How do you hold on to a surface that is part oil and part water? Our site, on a STAS-like domain-containing protein from Fusobacterium varium, mixes phenylalanines and isoleucines with hydroxyls and charges, spread over helices and loops. A binder has to cover the greasy groups without stranding the polar ones.

Here is the target: MEIKINMKEFFKSEFLISSEKGEILFKRVNEEINKGNKIELDFSGVKSTITAFFFSAYAPLFRNYKKEEIKKVVKFKNLNIGSVQQIETVENISKKFYKGV

And here is our starting minibinder, 79 residues long: DSEYIVDYVKSTLKKLSPELEKYAKNGEGNIEEAIKIYNKKFDIYLKIYELVDEDDEEGVKKAYRYFLKLSEKLKKLLN

Every structure and binding outcome here comes from a model's prediction, and nothing has been measured at the bench. Each mutant is made from the best design so far, which we call the parent. At the outset, that parent has no reliable placement on the target.

## Mutant 1

As far as predicted binding goes, swapping in E21L, I35Y and Y49P is detrimental. Neither mutant nor parent docks convincingly, so contacts cannot tell us why, although proline may disturb the binder's second helix.

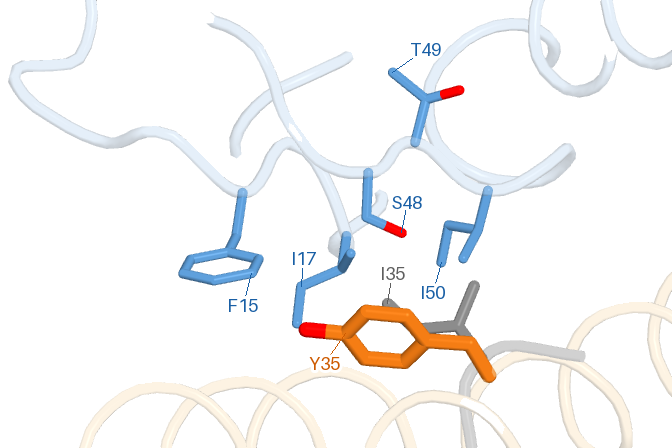
I35Y, with the old side chain gray and the new one orange, near target F15, I17 and I50 in blue. Throughout, dashed lines are the polar contacts of just the one model drawn; the text goes by what most predictions agree on, which may be fewer bonds.

## Mutant 2

Put L20I and E21Y on the binder, and computed affinity decreases relative to the parent. Both swaps sit in helix 1, and we still have no trustworthy interface to interpret.

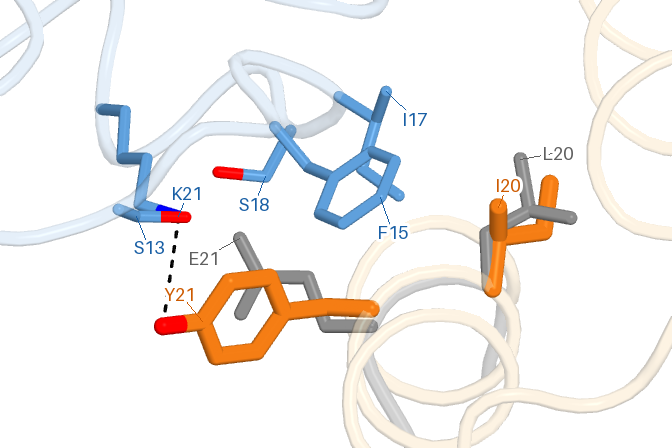
L20I and E21Y near target I17, S18 and K21.

## Mutant 3

The E21Q, E32P, Y45F mutant is predicted to be a worse binder than the parent. Its placement is also uncertain, leaving the cause open. We keep the starting design.

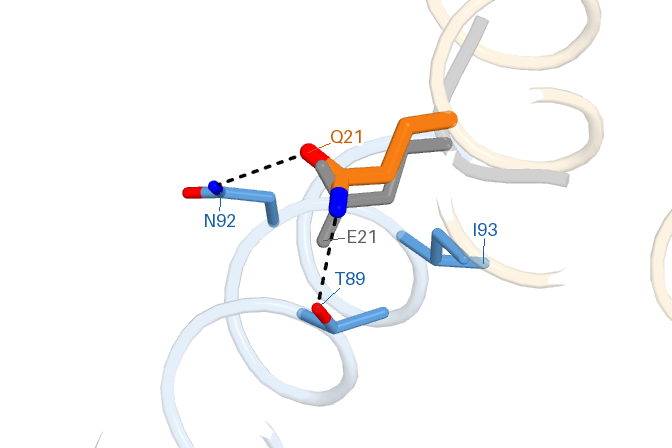
E21Q near target T89, N92 and I93, with the old binder laid onto the new pose.

## Mutant 4

For modelled binding, the pair N39D and D53M is strongly beneficial. Now we have a definite interface. In helix 2, D39 rests against target I50 and hydrogen-bonds to target Q86 and to both the backbone and side chain of T51. Farther along, M53 meets target V101.

A carboxylate is a good acceptor for backbone NH and hydroxyl groups, so D39 plausibly anchors the helix, but we cannot divide the credit between the swaps. Both go forward.

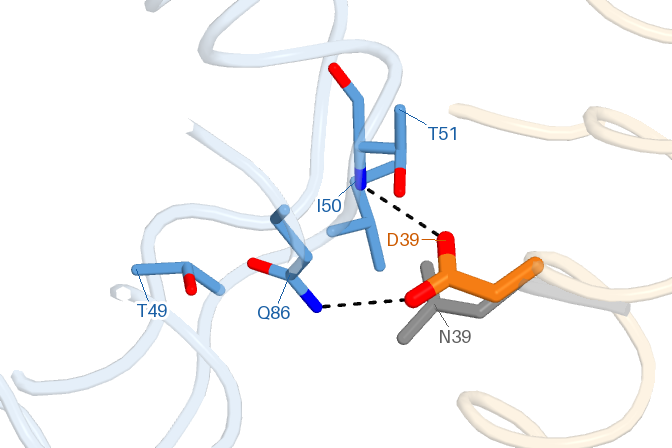
N39D beside target I50, T51 and Q86.

## Mutant 5

With E21T, D39L and Y49V, expected affinity falls far below the parent's, and the docking becomes unreliable. In the parent, E21 hydrogen-bonds to target S18 and forms a salt bridge with target K21, while Y49 leans on target F97. Threonine lacks the charge, valine lacks the ring, and leucine cannot make D39's hydrogen bonds. Any of these could matter.

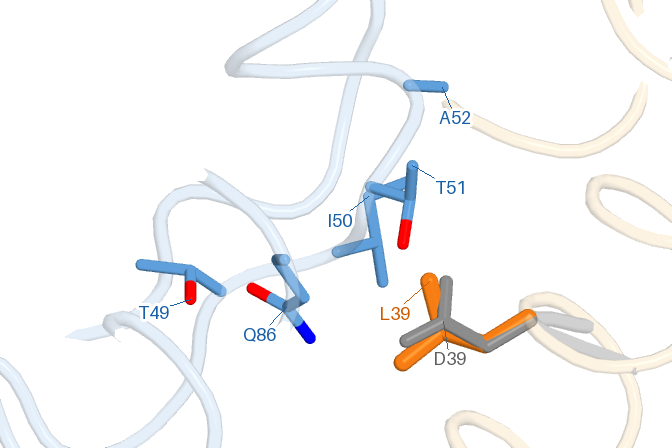
D39L laid onto the parent's pose, near target I50, T51 and Q86.

## Mutant 6

The I5L, L13A mutant is a worse predicted binder than the parent. Neither helix 1 position had a steady target contact, and A13 now only grazes target S19 and A52. Binder K14 gains a salt bridge to target E23, while binder Y38 leaves target A52, so the harm may be indirect.

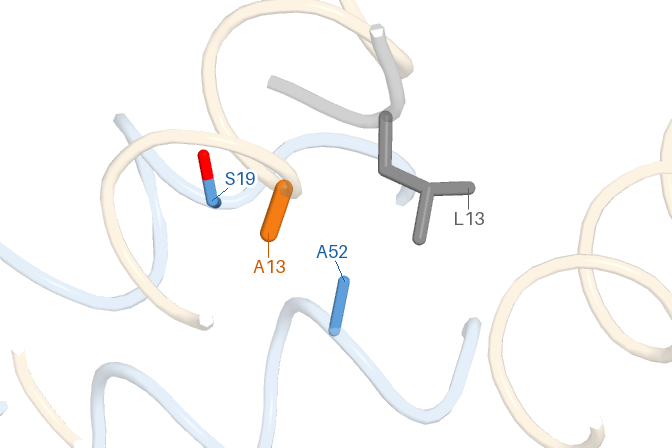
L13A near target S19 and A52.

## Mutant 7

Where computed binding is concerned, Y38M with L46K is detrimental. Y38 covered target I50 and A52, whereas methionine merely brushes I50. L46 lay against target I93 and F97, and lysine keeps only I93. Binder D39 also slips off target I50. Thinner nonpolar packing along helix 2 seems to outweigh the contacts gained elsewhere.

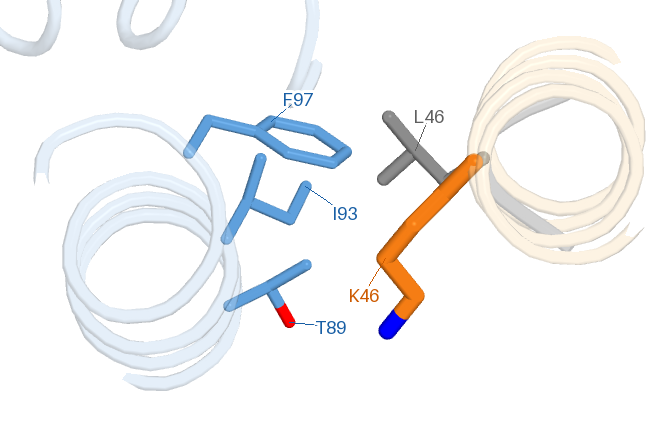
L46K near target T89, I93 and F97.

## Mutant 8

Make V6L, A24V and E72K, and predicted affinity rises far above the parent's. In helix 1, A24 touched only target F15, but valine reaches I17 too. Binder I35 shifts from target I50 to F15, and binder D43 gains a hydrogen bond to target T51.

Better filling of that greasy loop patch is a tempting explanation. Still, positions 6 and 72, though without steady target contacts, could act through the fold. This is our new parent.

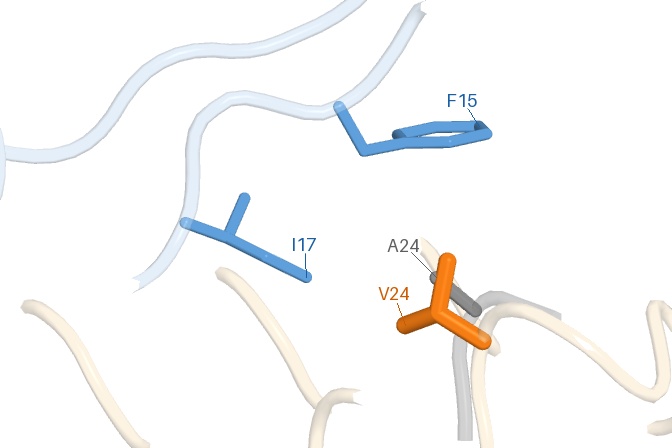
A24V beside target F15 and I17.

## Mutant 9

The I35N, L46R mutant is modelled as a much worse binder, with no dependable pose. I35 sat against target F15, I17 and S48, and L46 against target F55 and I93. An amide and a charge probably suit these largely oily surfaces poorly.

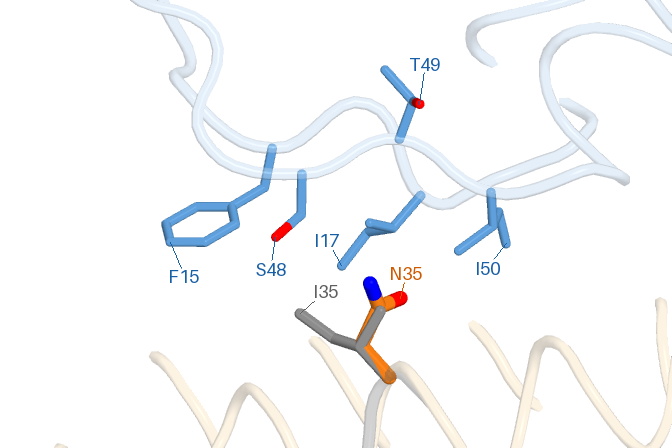
I35N laid onto the parent's pose, near target F15, I17 and S48.

## Mutant 10

For predicted binding, D39E with L46D is severely detrimental, and the placement is again uncertain. Glutamate keeps D39's charge, but its extra carbon may spoil the hydrogen bonds to target T51. Then again, putting a carboxylate where L46 met target F55 and I93 could be enough by itself.

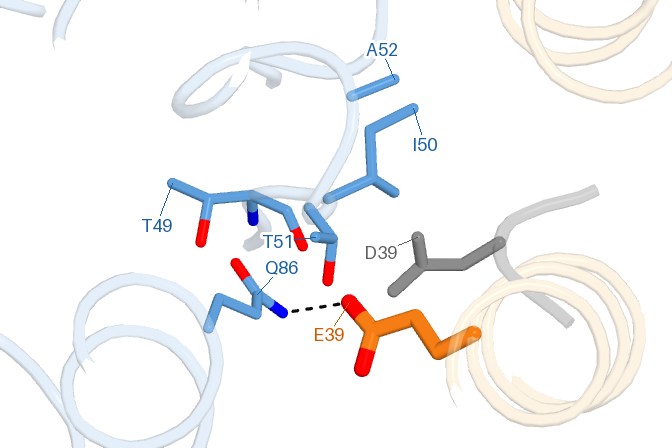
D39E near target I50, T51 and Q86.

## Mutant 11

With D39P and F42H, computed affinity drops steeply, and no clear docking survives. Proline removes the carboxylate that held target T51 and may kink helix 2. F42 lay across target T51, A52 and F55, where histidine would offer a smaller, more polar ring.

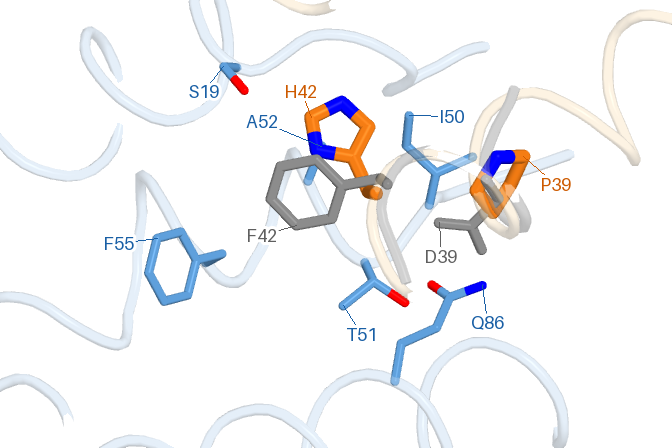
D39P and F42H laid onto the parent's pose, near target T51, A52 and F55.

## Mutant 12

The F42R, L46N, Y49A mutant is expected to bind far worse than the parent. These positions form a hydrophobic stripe along helix 2, which covered target F55, I93 and F97. Stripping it away probably explains why the model can no longer place the binder securely.

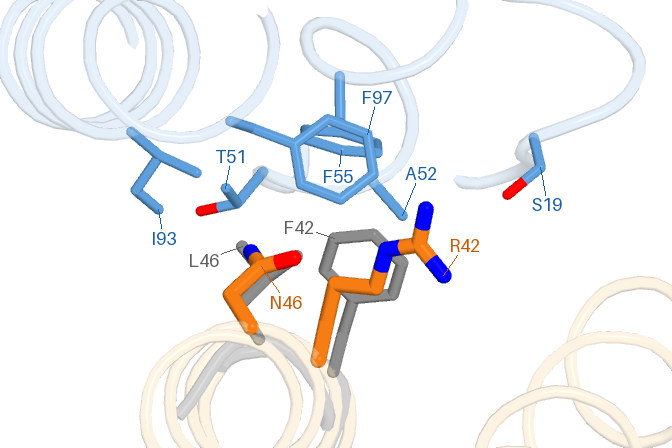
F42R and L46N near target A52, F55, I93 and F97.

## Mutant 13

As for modelled binding, E21P with V24I is highly detrimental, leaving no settled pose. Proline gives up E21's polar links to target S18 and K21 and may strain helix 1. Isoleucine might crowd target F15 and I17, but we never see that swap alone.

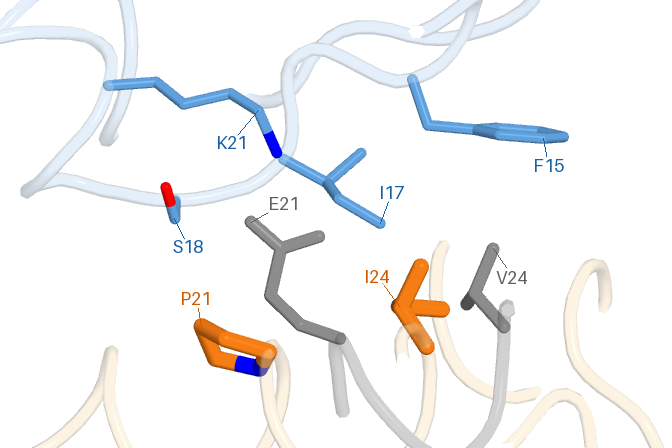
E21P and V24I near target F15, I17, S18 and K21.

## Mutant 14

Introduce D1S and D43K, and predicted affinity increases over the parent's. Position 1 has no steady target contact either way. At position 43, aspartate's hydrogen bond to target T51 gives way to lysine packing against the same residue.

That trade does not obviously explain the gain. Perhaps lysine also relieves repulsion with binder D39, one helical turn away. We carry both swaps forward.

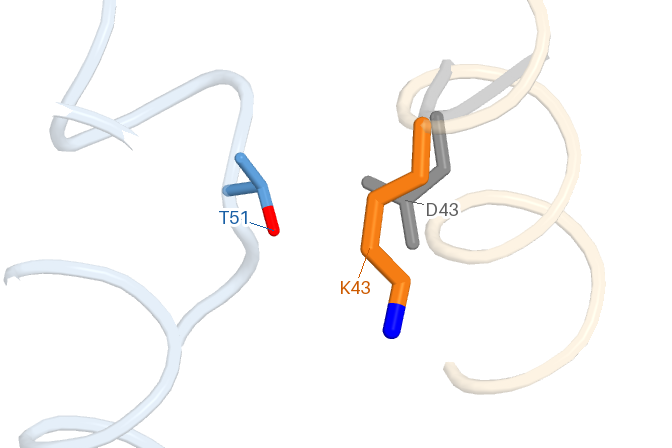
D43K beside target T51.

## Mutant 15

The E21R, F42L mutant is a far worse predicted binder than the parent. R21 still touches target I17 but loses the hydrogen bond to target S18 and the salt bridge to target K21, whose charge it now shares. L42 only skims target T51 and A52, and neither it nor binder L46 reaches target F55. Both the charge reversal and the missing ring probably cost something.

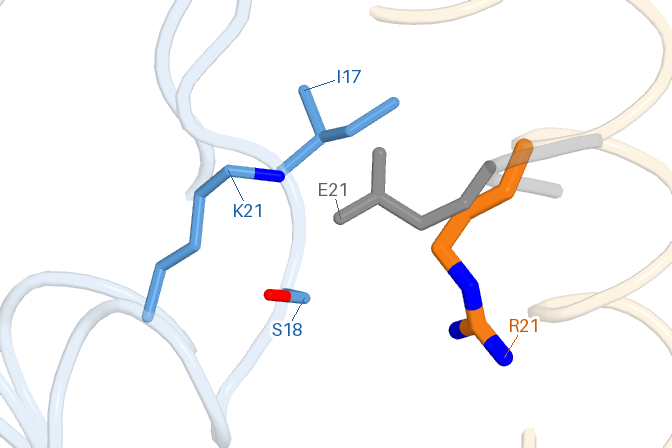
E21R near target I17, S18 and K21.

## Mutant 16

As far as computed binding goes, S2V with V9T is about neutral. Neither helix 1 position engages the target steadily, before or after, which fits that result. The parent stays.

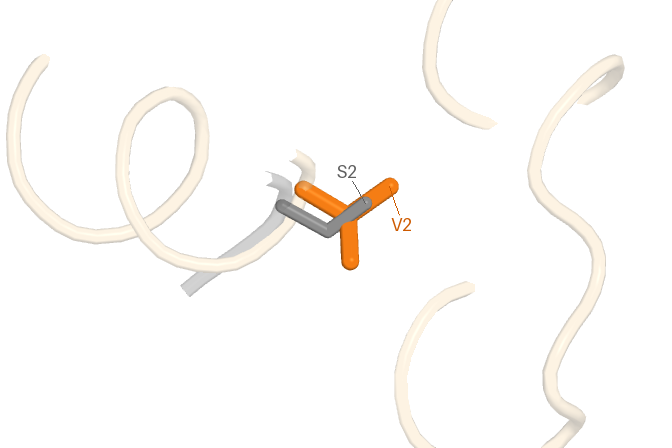
S2V, with no target residue close enough to draw.

## Mutant 17

With L13A and I44T, expected affinity decreases sharply. Neither position holds a target contact in parent or mutant. Elsewhere, binder I31 loses target F15, while binder S17 picks up target S18 and S19. Direct contacts explain little here, but both swaps shrink hydrophobic side chains that may brace the binder's own fold.

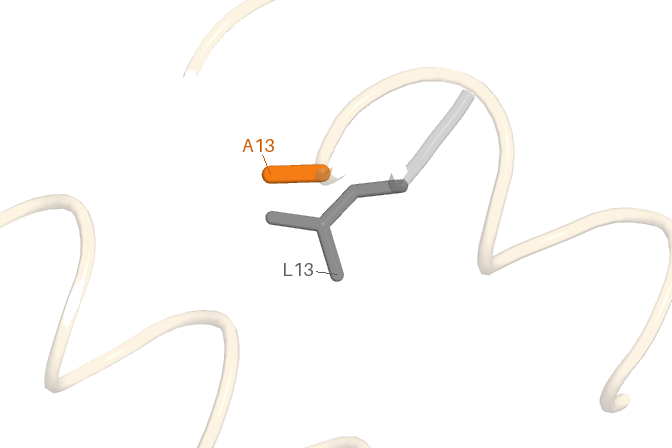
L13A, with no target residue close enough to draw.

## What this target wants

Our best design is mutant 14, predicted to bind far better than the start. It carries D1S, V6L, A24V, N39D, D43K, D53M and E72K.

Here is its sequence: SSEYILDYVKSTLKKLSPELEKYVKNGEGNIEEAIKIYDKKFKIYLKIYELVMEDDEEGVKKAYRYFLKLSKKLKKLLN

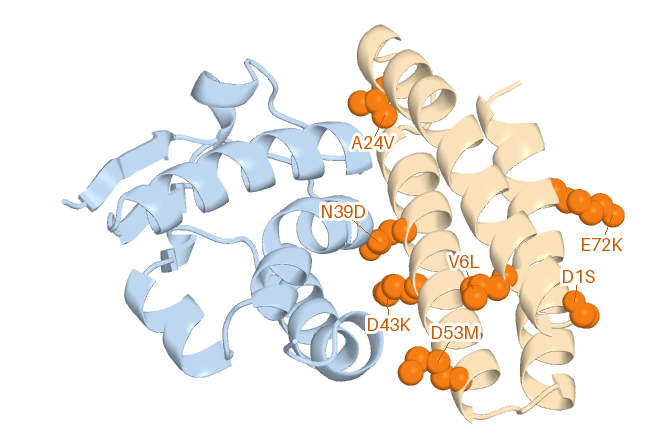
The final complex, with the target pale blue, the binder pale orange and side chains that differ from the start as orange spheres.

So, oil and water. For the oil, the predictions favor aliphatic side chains at binder positions 20, 24, 31 and 35, around target F15 and I17. They also favor a bulky stripe on helix 2, with binder Y38 on target I50, F42 and L46 on target F55, and Y49 on target F97.

For the water, they favor well-placed carboxylates: binder D39 at target T51, and binder E21 at target S18 and K21. The modelled interface also has binder K43 against target T51, and binder E50 pairing with target K96, which binder M53 touches too.

The predictions argue against charged or polar replacements on the greasy patches, prolines in the contacting helices, losing the carboxylates at binder positions 21 and 39, and trimming hydrophobic residues such as binder L13. Because the swaps always came in groups, each single-position preference remains an inference.